Student: One acidic residue stands out on this target, an Lrp/AsnC family transcriptional regulator from the Stenosarchaea group: an aspartate exposed in the loop that follows a helix. The sequence may be just one domain of the protein.
Target sequence: MTVAYVLCVVSSGTEKETLDKLSQYDGVTDSFIVYGEYDIVLKIEVDSTDELRKFMTDVVRNIPAIERTTTLITI
Starting nanobody: EVQLVESGGGLVQAGGSLGLSCSASGLTFSSYSMGWYRQAPGKQREFVARINRNGNTIYADTVKGRFTISRDNAKNTVYLQMNSLKPEDTAVYYCSSIKGFGPIYWGQGTLVTVSS

Predicted starting complex, target first:
Amino acid sequence: MTVAYVLCVVSSGTEKETLDKLSQYDGVTDSFIVYGEYDIVLKIEVDSTDELRKFMTDVVRNIPAIERTTTLITI
Amino acid sequence: EVQLVESGGGLVQAGGSLGLSCSASGLTFSSYSMGWYRQAPGKQREFVARINRNGNTIYADTVKGRFTISRDNAKNTVYLQMNSLKPEDTAVYYCSSIKGFGPIYWGQGTLVTVSS
């Protein structure tokens, strides 16, 4: 079990659409639109760090509205 | 072959309630995240609610407090209880399923019409 928080900066006006798209994925256990340096915070629970990497490459990077991410993996 | 079959759609007056169900076959149901989307005429399909394999739920802001998603793994069924319905909730409601980062499976949809 890997628990991580993925912080996303998205294109202006795409926050709801992007949040809705990300919320469908099984590993996403919480999702929020936030104010500040970042626009979206995701809580991710997956089986391994390899699964987290696949989420980032296969899902997040294929969403054009997501401009930048920062990933915080818990220990 | 994965099959998702929605039922429970119909006509209901504003302020009323309606329960939808979705029966799944061709998958190990307990391993899947199950969800509901809806599509109003002339609009894109939008997220409504999702319940993952551990029972964790996420709701669209527009339905929080009014809709409740639940699942019964023994019956391979996911439910959507819709309360305090508004004309804006009128749409075709689609059941969805996903495991990990694999493909999303979709049902054929069930029409919900909320009259004012």
């Amino acid at each position: 079990m890997t628990v991580a928080y993925v912080l996303c900066v998205v294109s202006s006006g795409t926050e709801k659409e992007t949040l809705d798209k990300l919320s469908q994925y099984d590993g996403v256990t919480d999702s929020f639109i936030v104010y500040g340096e970042y626009d979206i915070v995701l809580k991710i629970e997956v089986d391994s760090t390899d699964e987290l990497r696949k989420f980032m490459t296969d899902v997040v990077r294929n969403i054009p509205a997501i401009e930048r991410t920062t990933t915080l993996i818990t220990i | 072959e994965v099959q998702l079959v929605e039922s429970g759609g119909g006509l209901v007056q504003a302020g009323g309630s309606l329960g939808l169900s979705c029966s799944a076959s061709g998958l190990t149901f307990s391993s899947y995240s199950m969800g509901w989307y809806r599509q109003a005429p002339g609009k894109q399909r939008e997220f409504v609610a999702r319940i993952n394999r551990n029972g964790n739920t996420i709701y669209a802001d527009t339905v929080k407090g009014r809709f409740t998603i639940s699942r019964d793994n023994a019956k391979n069924t996911v439910y959507l209880q819709m309360n305090s319905l508004k004309p804006e909730d009128t749409a075709v409601y689609y059941c969805s399923s996903i495991k990990g980062f694999g493909p999303i499976y979709w049902g054929q949809g069930t029409l919900v019409t909320v009259s004012s």
Counting straight along each chain, that aspartate is Asp26. What does the starting nanobody do around it?

Tutor: In the starting model, the binder's Ser33 (CDR1) rests against the target's Asp26, and Arg53 (CDR2) forms a salt bridge with it. Arg50 (CDR2) uses its side chain to hydrogen-bond to the backbone of target residues Ser23, Tyr25 and Val28. From CDR3, Ile98 touches Tyr25, Phe101 touches Phe55 and Ile104 touches Gln24. The structures are computed, and so is the direction of every binding change; no measurement has confirmed either.

Student: The first candidate carries Gly102→Lys, in CDR3. How does it compare with the starting design as parent?

Tutor: It ranks lower, so the parent stays. Gly102 has no steady contact with the target, and for Lys102 the model gives no dependable placement. The contacts therefore don't explain the drop. One inference is that a long, charged side chain is harder to fit here than glycine, which has none.

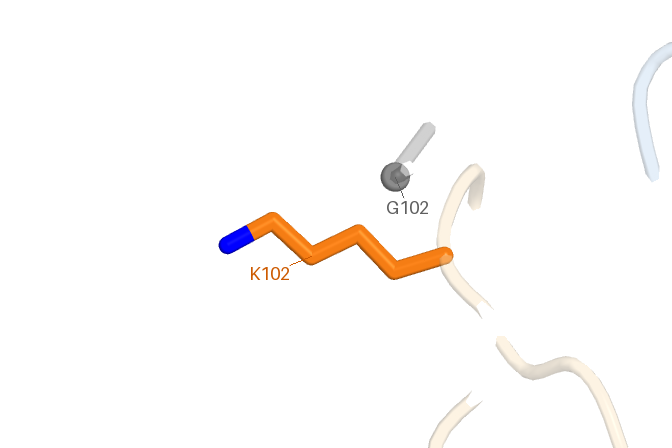
Close-up of Gly102→Lys, with the old side chain in gray and the new one in orange; no target residue (blue) is close enough to be drawn. These views use one predicted model apiece and draw its polar contacts as dashes; some don't hold up in repeat predictions, and the text doesn't count them.

Student: Next comes Tyr32→Leu + Arg50→Gly, one mutation in CDR1 and one in CDR2. What happens?

Tutor: This candidate underperforms the parent in silico, and the parent is kept. Tyr32 only grazes the target's Asp26, whereas Arg50 holds the backbone of Ser23, Tyr25 and Val28. Glycine has no side chain to make those bonds, which probably hurts. Still, the two mutations arrive together, and the variant has no reliable pose, so the blame can't be divided.

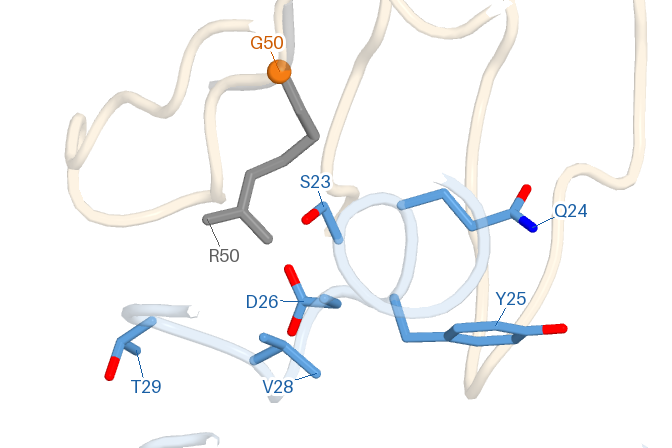
Close-up of Arg50→Gly laid onto the parent's pose, near target residues Ser23, Tyr25, Asp26 and Val28.

Student: What about Gly102→Lys + Ile104→Phe, both in CDR3?

Tutor: The pair is predicted to diminish binding, and the parent doesn't change. In the parent, Ile104 packs against the target's Gln24 while Gly102 touches nothing steadily. Neither new side chain is placed with confidence. Lys102 also ranks lower on its own, so it may be the burden here, but Phe104 remains unjudged.

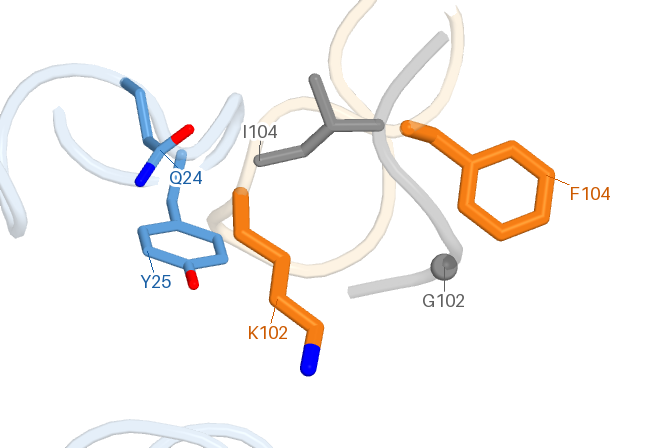
Close-up of Gly102→Lys + Ile104→Phe laid onto the parent's pose, near target residues Gln24 and Tyr25.

Student: Now Arg53→Asn + Phe101→Ala. One is in CDR2, the other in CDR3.

Tutor: It ranks lower, and the parent holds its place. Arg53 pairs with the target's Asp26, and Phe101 lies against Phe55. Asparagine carries no charge to answer the aspartate, and alanine is far smaller than phenylalanine. Both losses plausibly matter, but the candidate has no trustworthy pose and doesn't separate them.

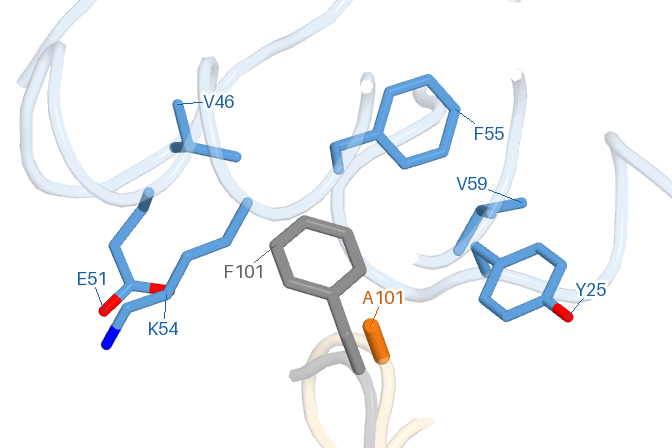
Close-up of Phe101→Ala laid onto the parent's pose, near target residues Tyr25, Val46, Phe55 and Val59.

Student: Then Gly100→Asp + Ile104→Phe, again both in CDR3?

Tutor: This one outperforms the parent in silico and becomes the new parent. Gly100 barely meets the target's Tyr25 and Asp26. Asp100 forms backbone hydrogen bonds with Asp26 and Gly27, its side chain bonds to the backbone of Asp47, and it packs against Val46 and Glu51. Phe104 now lies against Tyr25 instead of Gln24.

Elsewhere, Ser33 gains a hydrogen bond to Asp26, Lys99 a salt bridge with Asp47, and Phe101 a contact with Val28. In exchange, Arg50 loses its bonds to Tyr25 and Val28, and Asn56 loses one to Thr29. Asp100 also sits near the acids Asp26, Asp47 and Glu51, an apparent charge cost that the new contacts may outweigh. The gain belongs to the pair, not to either mutation.

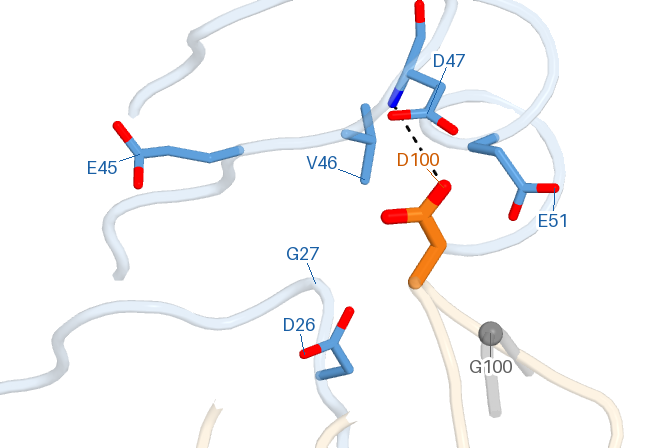
Close-up of Gly100→Asp, near target residues Asp26, Gly27, Val46, Asp47 and Glu51.

Student: With that parent, Lys99→Arg swaps one positive side chain for another. What does it do?

Tutor: It ranks far lower, so the parent remains. Lys99, in CDR3, forms a salt bridge with the target's Asp47. Arginine could in principle do the same, but the model finds no confident placement for it. Since the charge is unchanged, the contacts don't explain so large a fall.

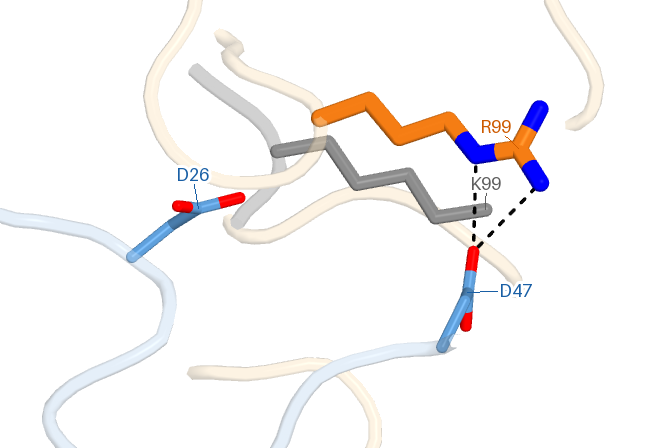
Close-up of Lys99→Arg, near target residues Asp26 and Asp47.

Student: And Ile98→Asn + Gly102→Lys?

Tutor: That candidate is predicted to diminish binding, and the parent stays. In CDR3, Ile98 packs against the target's Tyr25, and the backbone of Gly102 now hydrogen-bonds to Lys54. Neither replacement is placed reliably. A lysine beside the target's own Lys54 could bring repulsion, though that is only an inference, and Asn98 can't be judged from this pair.

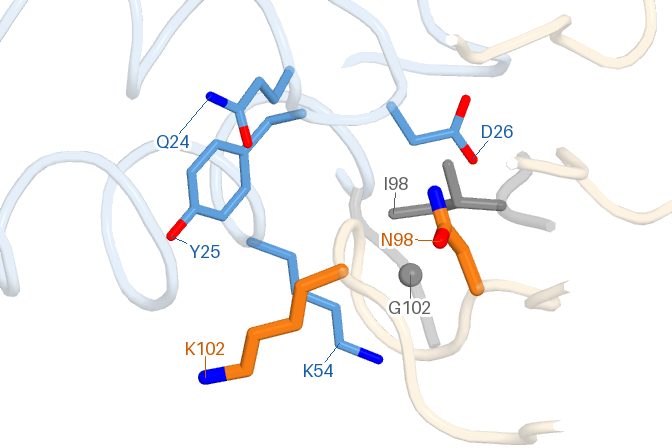
Close-up of Ile98→Asn + Gly102→Lys, near target residues Gln24, Tyr25, Asp26 and Lys54.

Student: Suppose the candidate is Ile98→Asn + Lys99→Arg instead.

Tutor: It ranks higher and takes over as parent. Asn98 gives up the contact with Tyr25, but its side chain hydrogen-bonds to the backbone of Asp26, which isoleucine's hydrocarbon side chain can't do. Arg99 keeps the salt bridge with Asp47. Arg50 regains its bond to the backbone of Val28 and Asp100 packs against Asp47, while Gly102 loses its bond to Lys54.

Arg99 ranks far lower beside Ile98 and does well beside Asn98, so its value seems to depend on its neighbor.

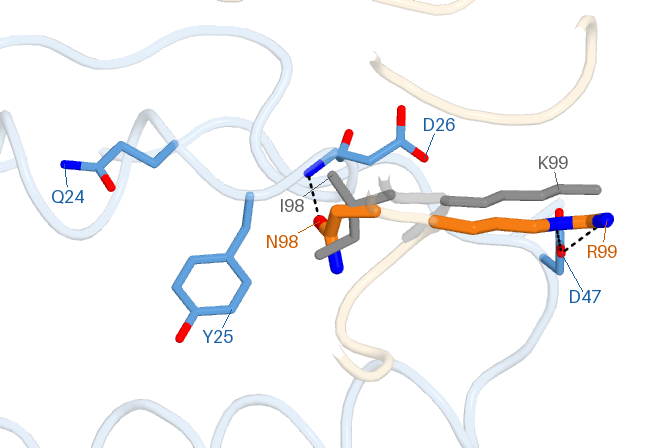
Close-up of Ile98→Asn + Lys99→Arg, near target residues Gln24, Tyr25, Asp26 and Asp47.

Student: From there, Arg53→Lys + Asn98→Thr looks mild. Is it?

Tutor: Not by the prediction: it ranks far lower, and the parent is retained. Arg53 in CDR2 now bridges both Asp26 and Asp47 on the target, and Asn98 holds the backbone of Asp26. Lysine keeps the positive charge and threonine is still polar, yet the model can't settle either one. The chemistry alone doesn't account for the size of the loss, and the pair leaves the cause open.

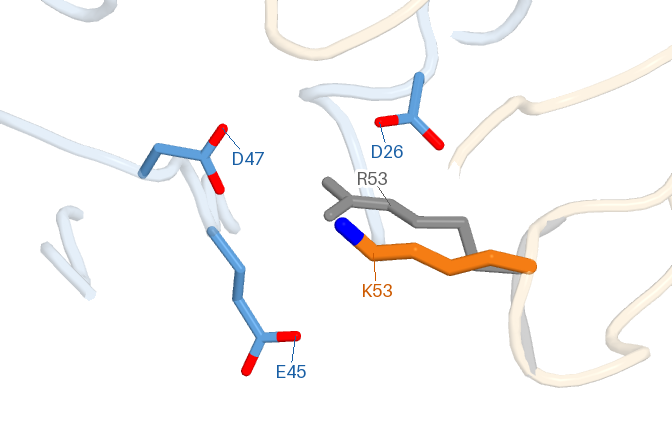
Close-up of Arg53→Lys laid onto the parent's pose, near target residues Asp26, Glu45 and Asp47.

Student: What of Asn54→Ser, a single mutation in CDR2?

Tutor: It is predicted to boost binding, and it becomes the parent. Neither Asn54 nor Ser54 has a steady contact with the target. The only listed change is that Arg50 no longer packs against Gln24, which is a loss. The contacts don't explain the improvement, though the mutation is isolated, so the credit is its own.

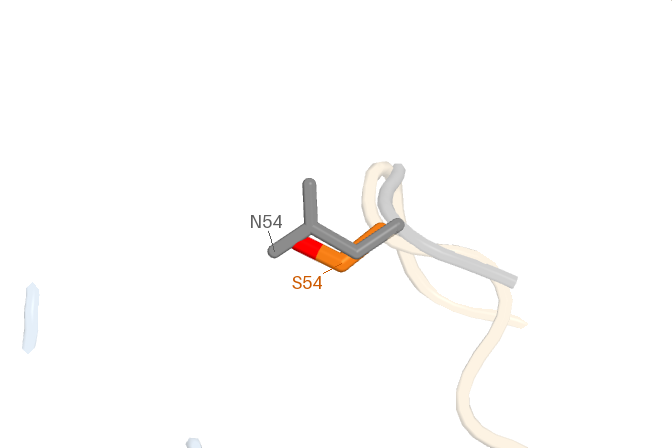
Close-up of Asn54→Ser, with no target residue close enough to be drawn.

Student: Next is Phe101→Ile, alone, in CDR3. Both side chains are greasy, so what changes?

Tutor: It underperforms the parent by a large margin in silico, and the parent stays. Phe101 now sits among the target's Tyr25, Gly27, Val28, Ile44, Val46, Lys54, Phe55 and Val59, and its backbone hydrogen-bonds to Glu51. Isoleucine is hydrophobic too, but it is smaller and has no aromatic ring. The likely inference is that this patch needs the ring's size and shape, not just greasiness.

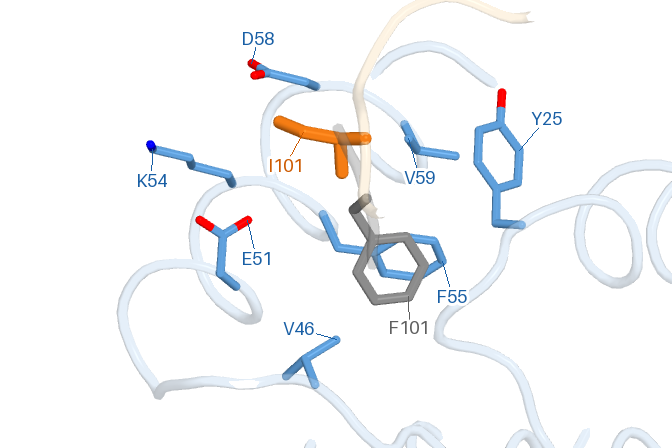
Close-up of Phe101→Ile, near target residues Tyr25, Val46, Phe55 and Val59.

Student: How does Arg99→Tyr + Asp100→Gly fare?

Tutor: It ranks about level with the parent, which is kept. Tyr99 replaces the salt bridge to Asp47 with a hydrogen bond, and packs against Asp47 and Glu51. Gly100 retains the backbone bonds to Asp26 and Gly27 but loses the side-chain contacts of Asp100, along with its crowding against the target's acids. Perhaps those gains and losses cancel out. As a pair, at least, the two positions tolerate this change.

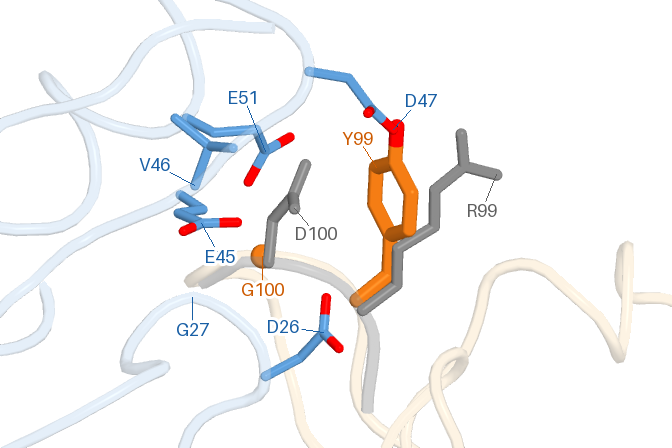
Close-up of Arg99→Tyr + Asp100→Gly, near target residues Asp26, Gly27, Val46, Asp47 and Glu51.

Student: Could Asn98→Trp + Asp100→Lys exploit those same acids?

Tutor: The prediction says otherwise: it ranks far lower, and the parent survives. Asn98 touches Tyr25 and bonds to the backbone of Asp26, while Asp100 lies near Asp26, Asp47 and Glu51. A lysine there would seem to suit the charge, yet no confident pose emerges. Tryptophan is much bulkier than asparagine and may not fit, but the pair doesn't show which mutation does the damage.

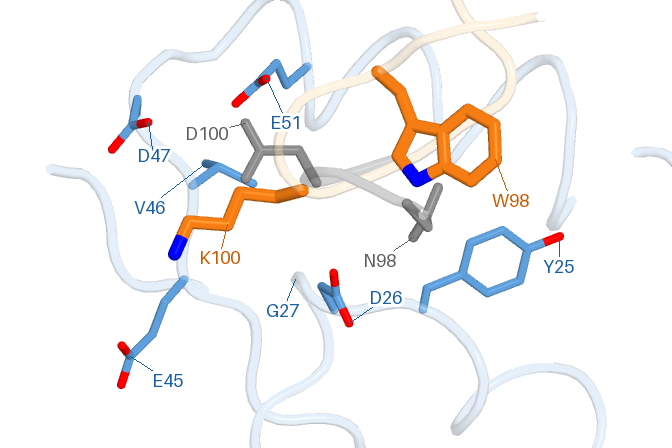
Close-up of Asn98→Trp + Asp100→Lys, near target residues Tyr25, Asp26, Val46, Asp47 and Glu51.

Student: Consider Arg53→Lys + Phe101→Asn.

Tutor: It is predicted to diminish binding greatly, so the parent stands. Lys53 keeps a salt bridge with Asp26 but loses the one with Asp47. Asn101 reaches only Asp58 and Val59, leaving most of the greasy patch. The whole pose shifts: Glu46 pairs with the target's Lys16 in place of Asp61, Phe47 moves from Gln24 to Asp20 and Ser23, and Asn98 loses its bond to Asp26. A polar asparagine probably suits the patch poorly, though Lys53 may contribute.

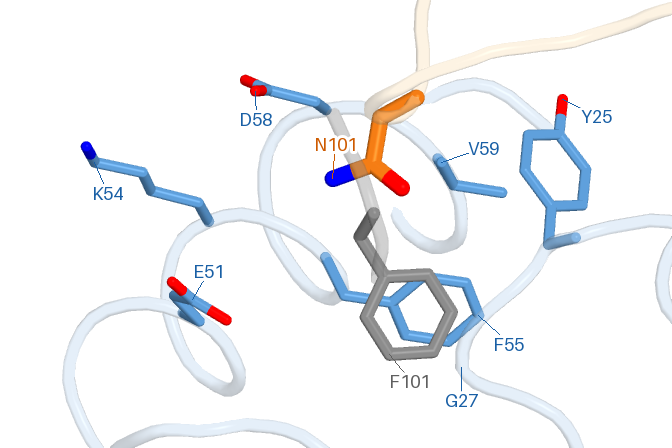
Close-up of Phe101→Asn, near target residues Tyr25, Phe55, Asp58 and Val59.

Student: And two CDR2 mutations together, Arg50→Lys + Arg53→Thr?

Tutor: This candidate ranks far lower; the parent is unchanged. Lys50 still bonds to the backbone of Ser23 and Tyr25 and packs against Gln24, but it misses Val28. Thr53 only grazes Asp26, so both salt bridges, to Asp26 and Asp47, are gone. Asn98 also loses touch with Tyr25. The missing charge at 53 is a plausible cause, but it isn't isolated.

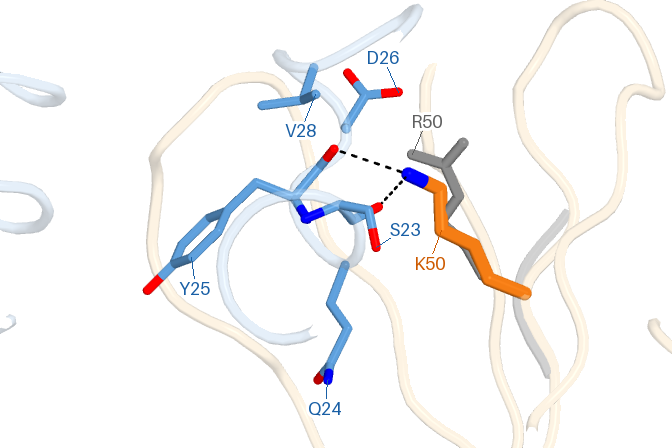
Close-up of Arg50→Lys, near target residues Ser23, Gln24, Tyr25, Asp26 and Val28.

Student: What about Ser31→Met + Phe101→Ile, in CDR1 and CDR3?

Tutor: It underperforms badly in silico, and the parent remains. Ser31 merely brushes Asp26, while Phe101 fills the greasy patch. Phe101→Ile alone already ranks far lower, so it could account for this result. Whatever Met31 does is hidden, and neither residue is placed with confidence.

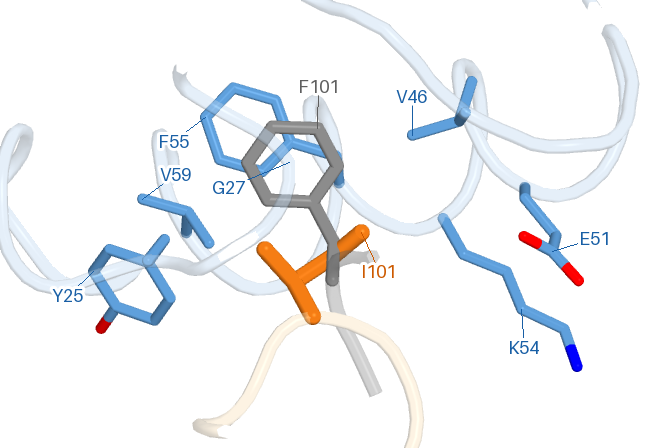
Close-up of Phe101→Ile, here in the candidate that also carries Ser31→Met, near target residues Tyr25, Val46, Phe55 and Val59.

Student: Then Ile58→Leu, at the far end of CDR2?

Tutor: It ranks roughly even with the parent, which stays in place. Ile58 hardly meets the target's Ser23, and Leu58 packs against it a little more fully. The two side chains are equally greasy and the same size, so a small effect is reasonable.

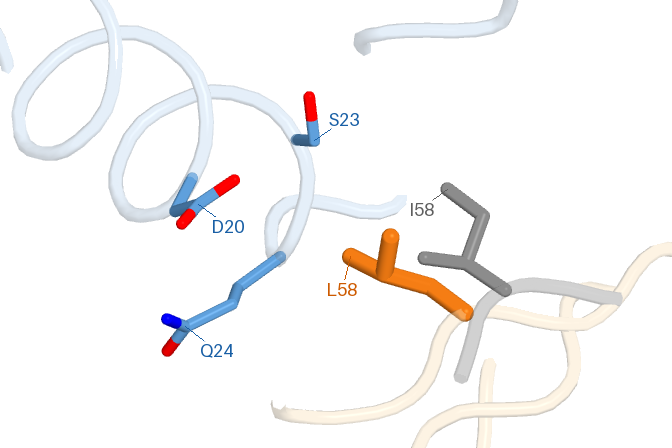
Close-up of Ile58→Leu, near target residues Asp20, Ser23 and Gln24.

Student: And Arg99→Met + Phe101→Gly?

Tutor: It ranks far lower, and the parent is kept. Methionine can't form Arg99's salt bridge with Asp47, and glycine has no side chain to fill the patch around Phe55. Both losses probably count, but no confident pose is available to weigh them.

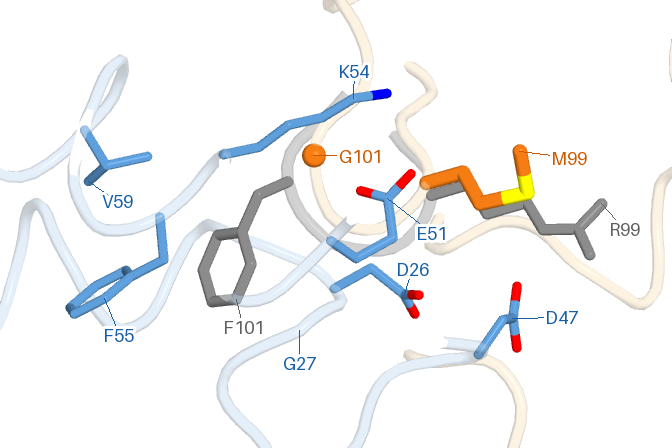
Close-up of Arg99→Met + Phe101→Gly laid onto the parent's pose, near target residues Asp47, Glu51, Phe55 and Val59.

Student: Which design leads overall?

Tutor: The parent set by Asn54→Ser. It combines Asn54→Ser, Ile98→Asn, Lys99→Arg, Gly100→Asp and Ile104→Phe, and ranks far higher than the starting design, with a modelled interface of moderate confidence.
Final nanobody: EVQLVESGGGLVQAGGSLGLSCSASGLTFSSYSMGWYRQAPGKQREFVARINRSGNTIYADTVKGRFTISRDNAKNTVYLQMNSLKPEDTAVYYCSSNRDFGPFYWGQGTLVTVSS

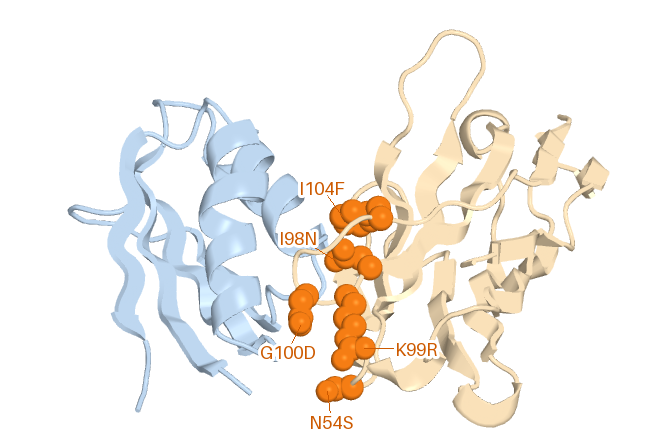
The whole final complex, with the target in pale blue, the binder in pale orange and the side chains that differ from the start as orange spheres.

Student: So what does this target want from a binder?

Tutor: The predictions favor a large aromatic at 101 above all. Phenylalanine fills the patch formed by Tyr25, Val28, Ile44, Val46, Phe55 and Val59. Isoleucine alone ranks far lower, and alanine, asparagine and glycine appear only in losing pairs.

Next, they favor positive charge facing the acids. Arg53 meets Asp26 and Asp47, and every candidate that replaces it ranks lower, though always with a second mutation. Arg99 meets Asp47 and does well beside Asn98 but not beside Ile98; tyrosine holds level there when glycine is at 100.

Arg50 suits the loop's exposed backbone, and its replacements also fall, again only in pairs. A polar asparagine at 98 adds a bond to Asp26, while threonine and tryptophan appear only in losing pairs. Phe104, against Gln24 and Tyr25, succeeds with Asp100 but not with Lys102, so its own share is unknown. Position 100 accepts aspartate, or glycine alongside Tyr99. Serine at 54 helps for no visible reason, and 58 takes isoleucine or leucine.

What to avoid: shrinking the aromatic at 101, giving up the charge at 53, and putting lysine at 102, which ranks lower alone and in both pairs that include it.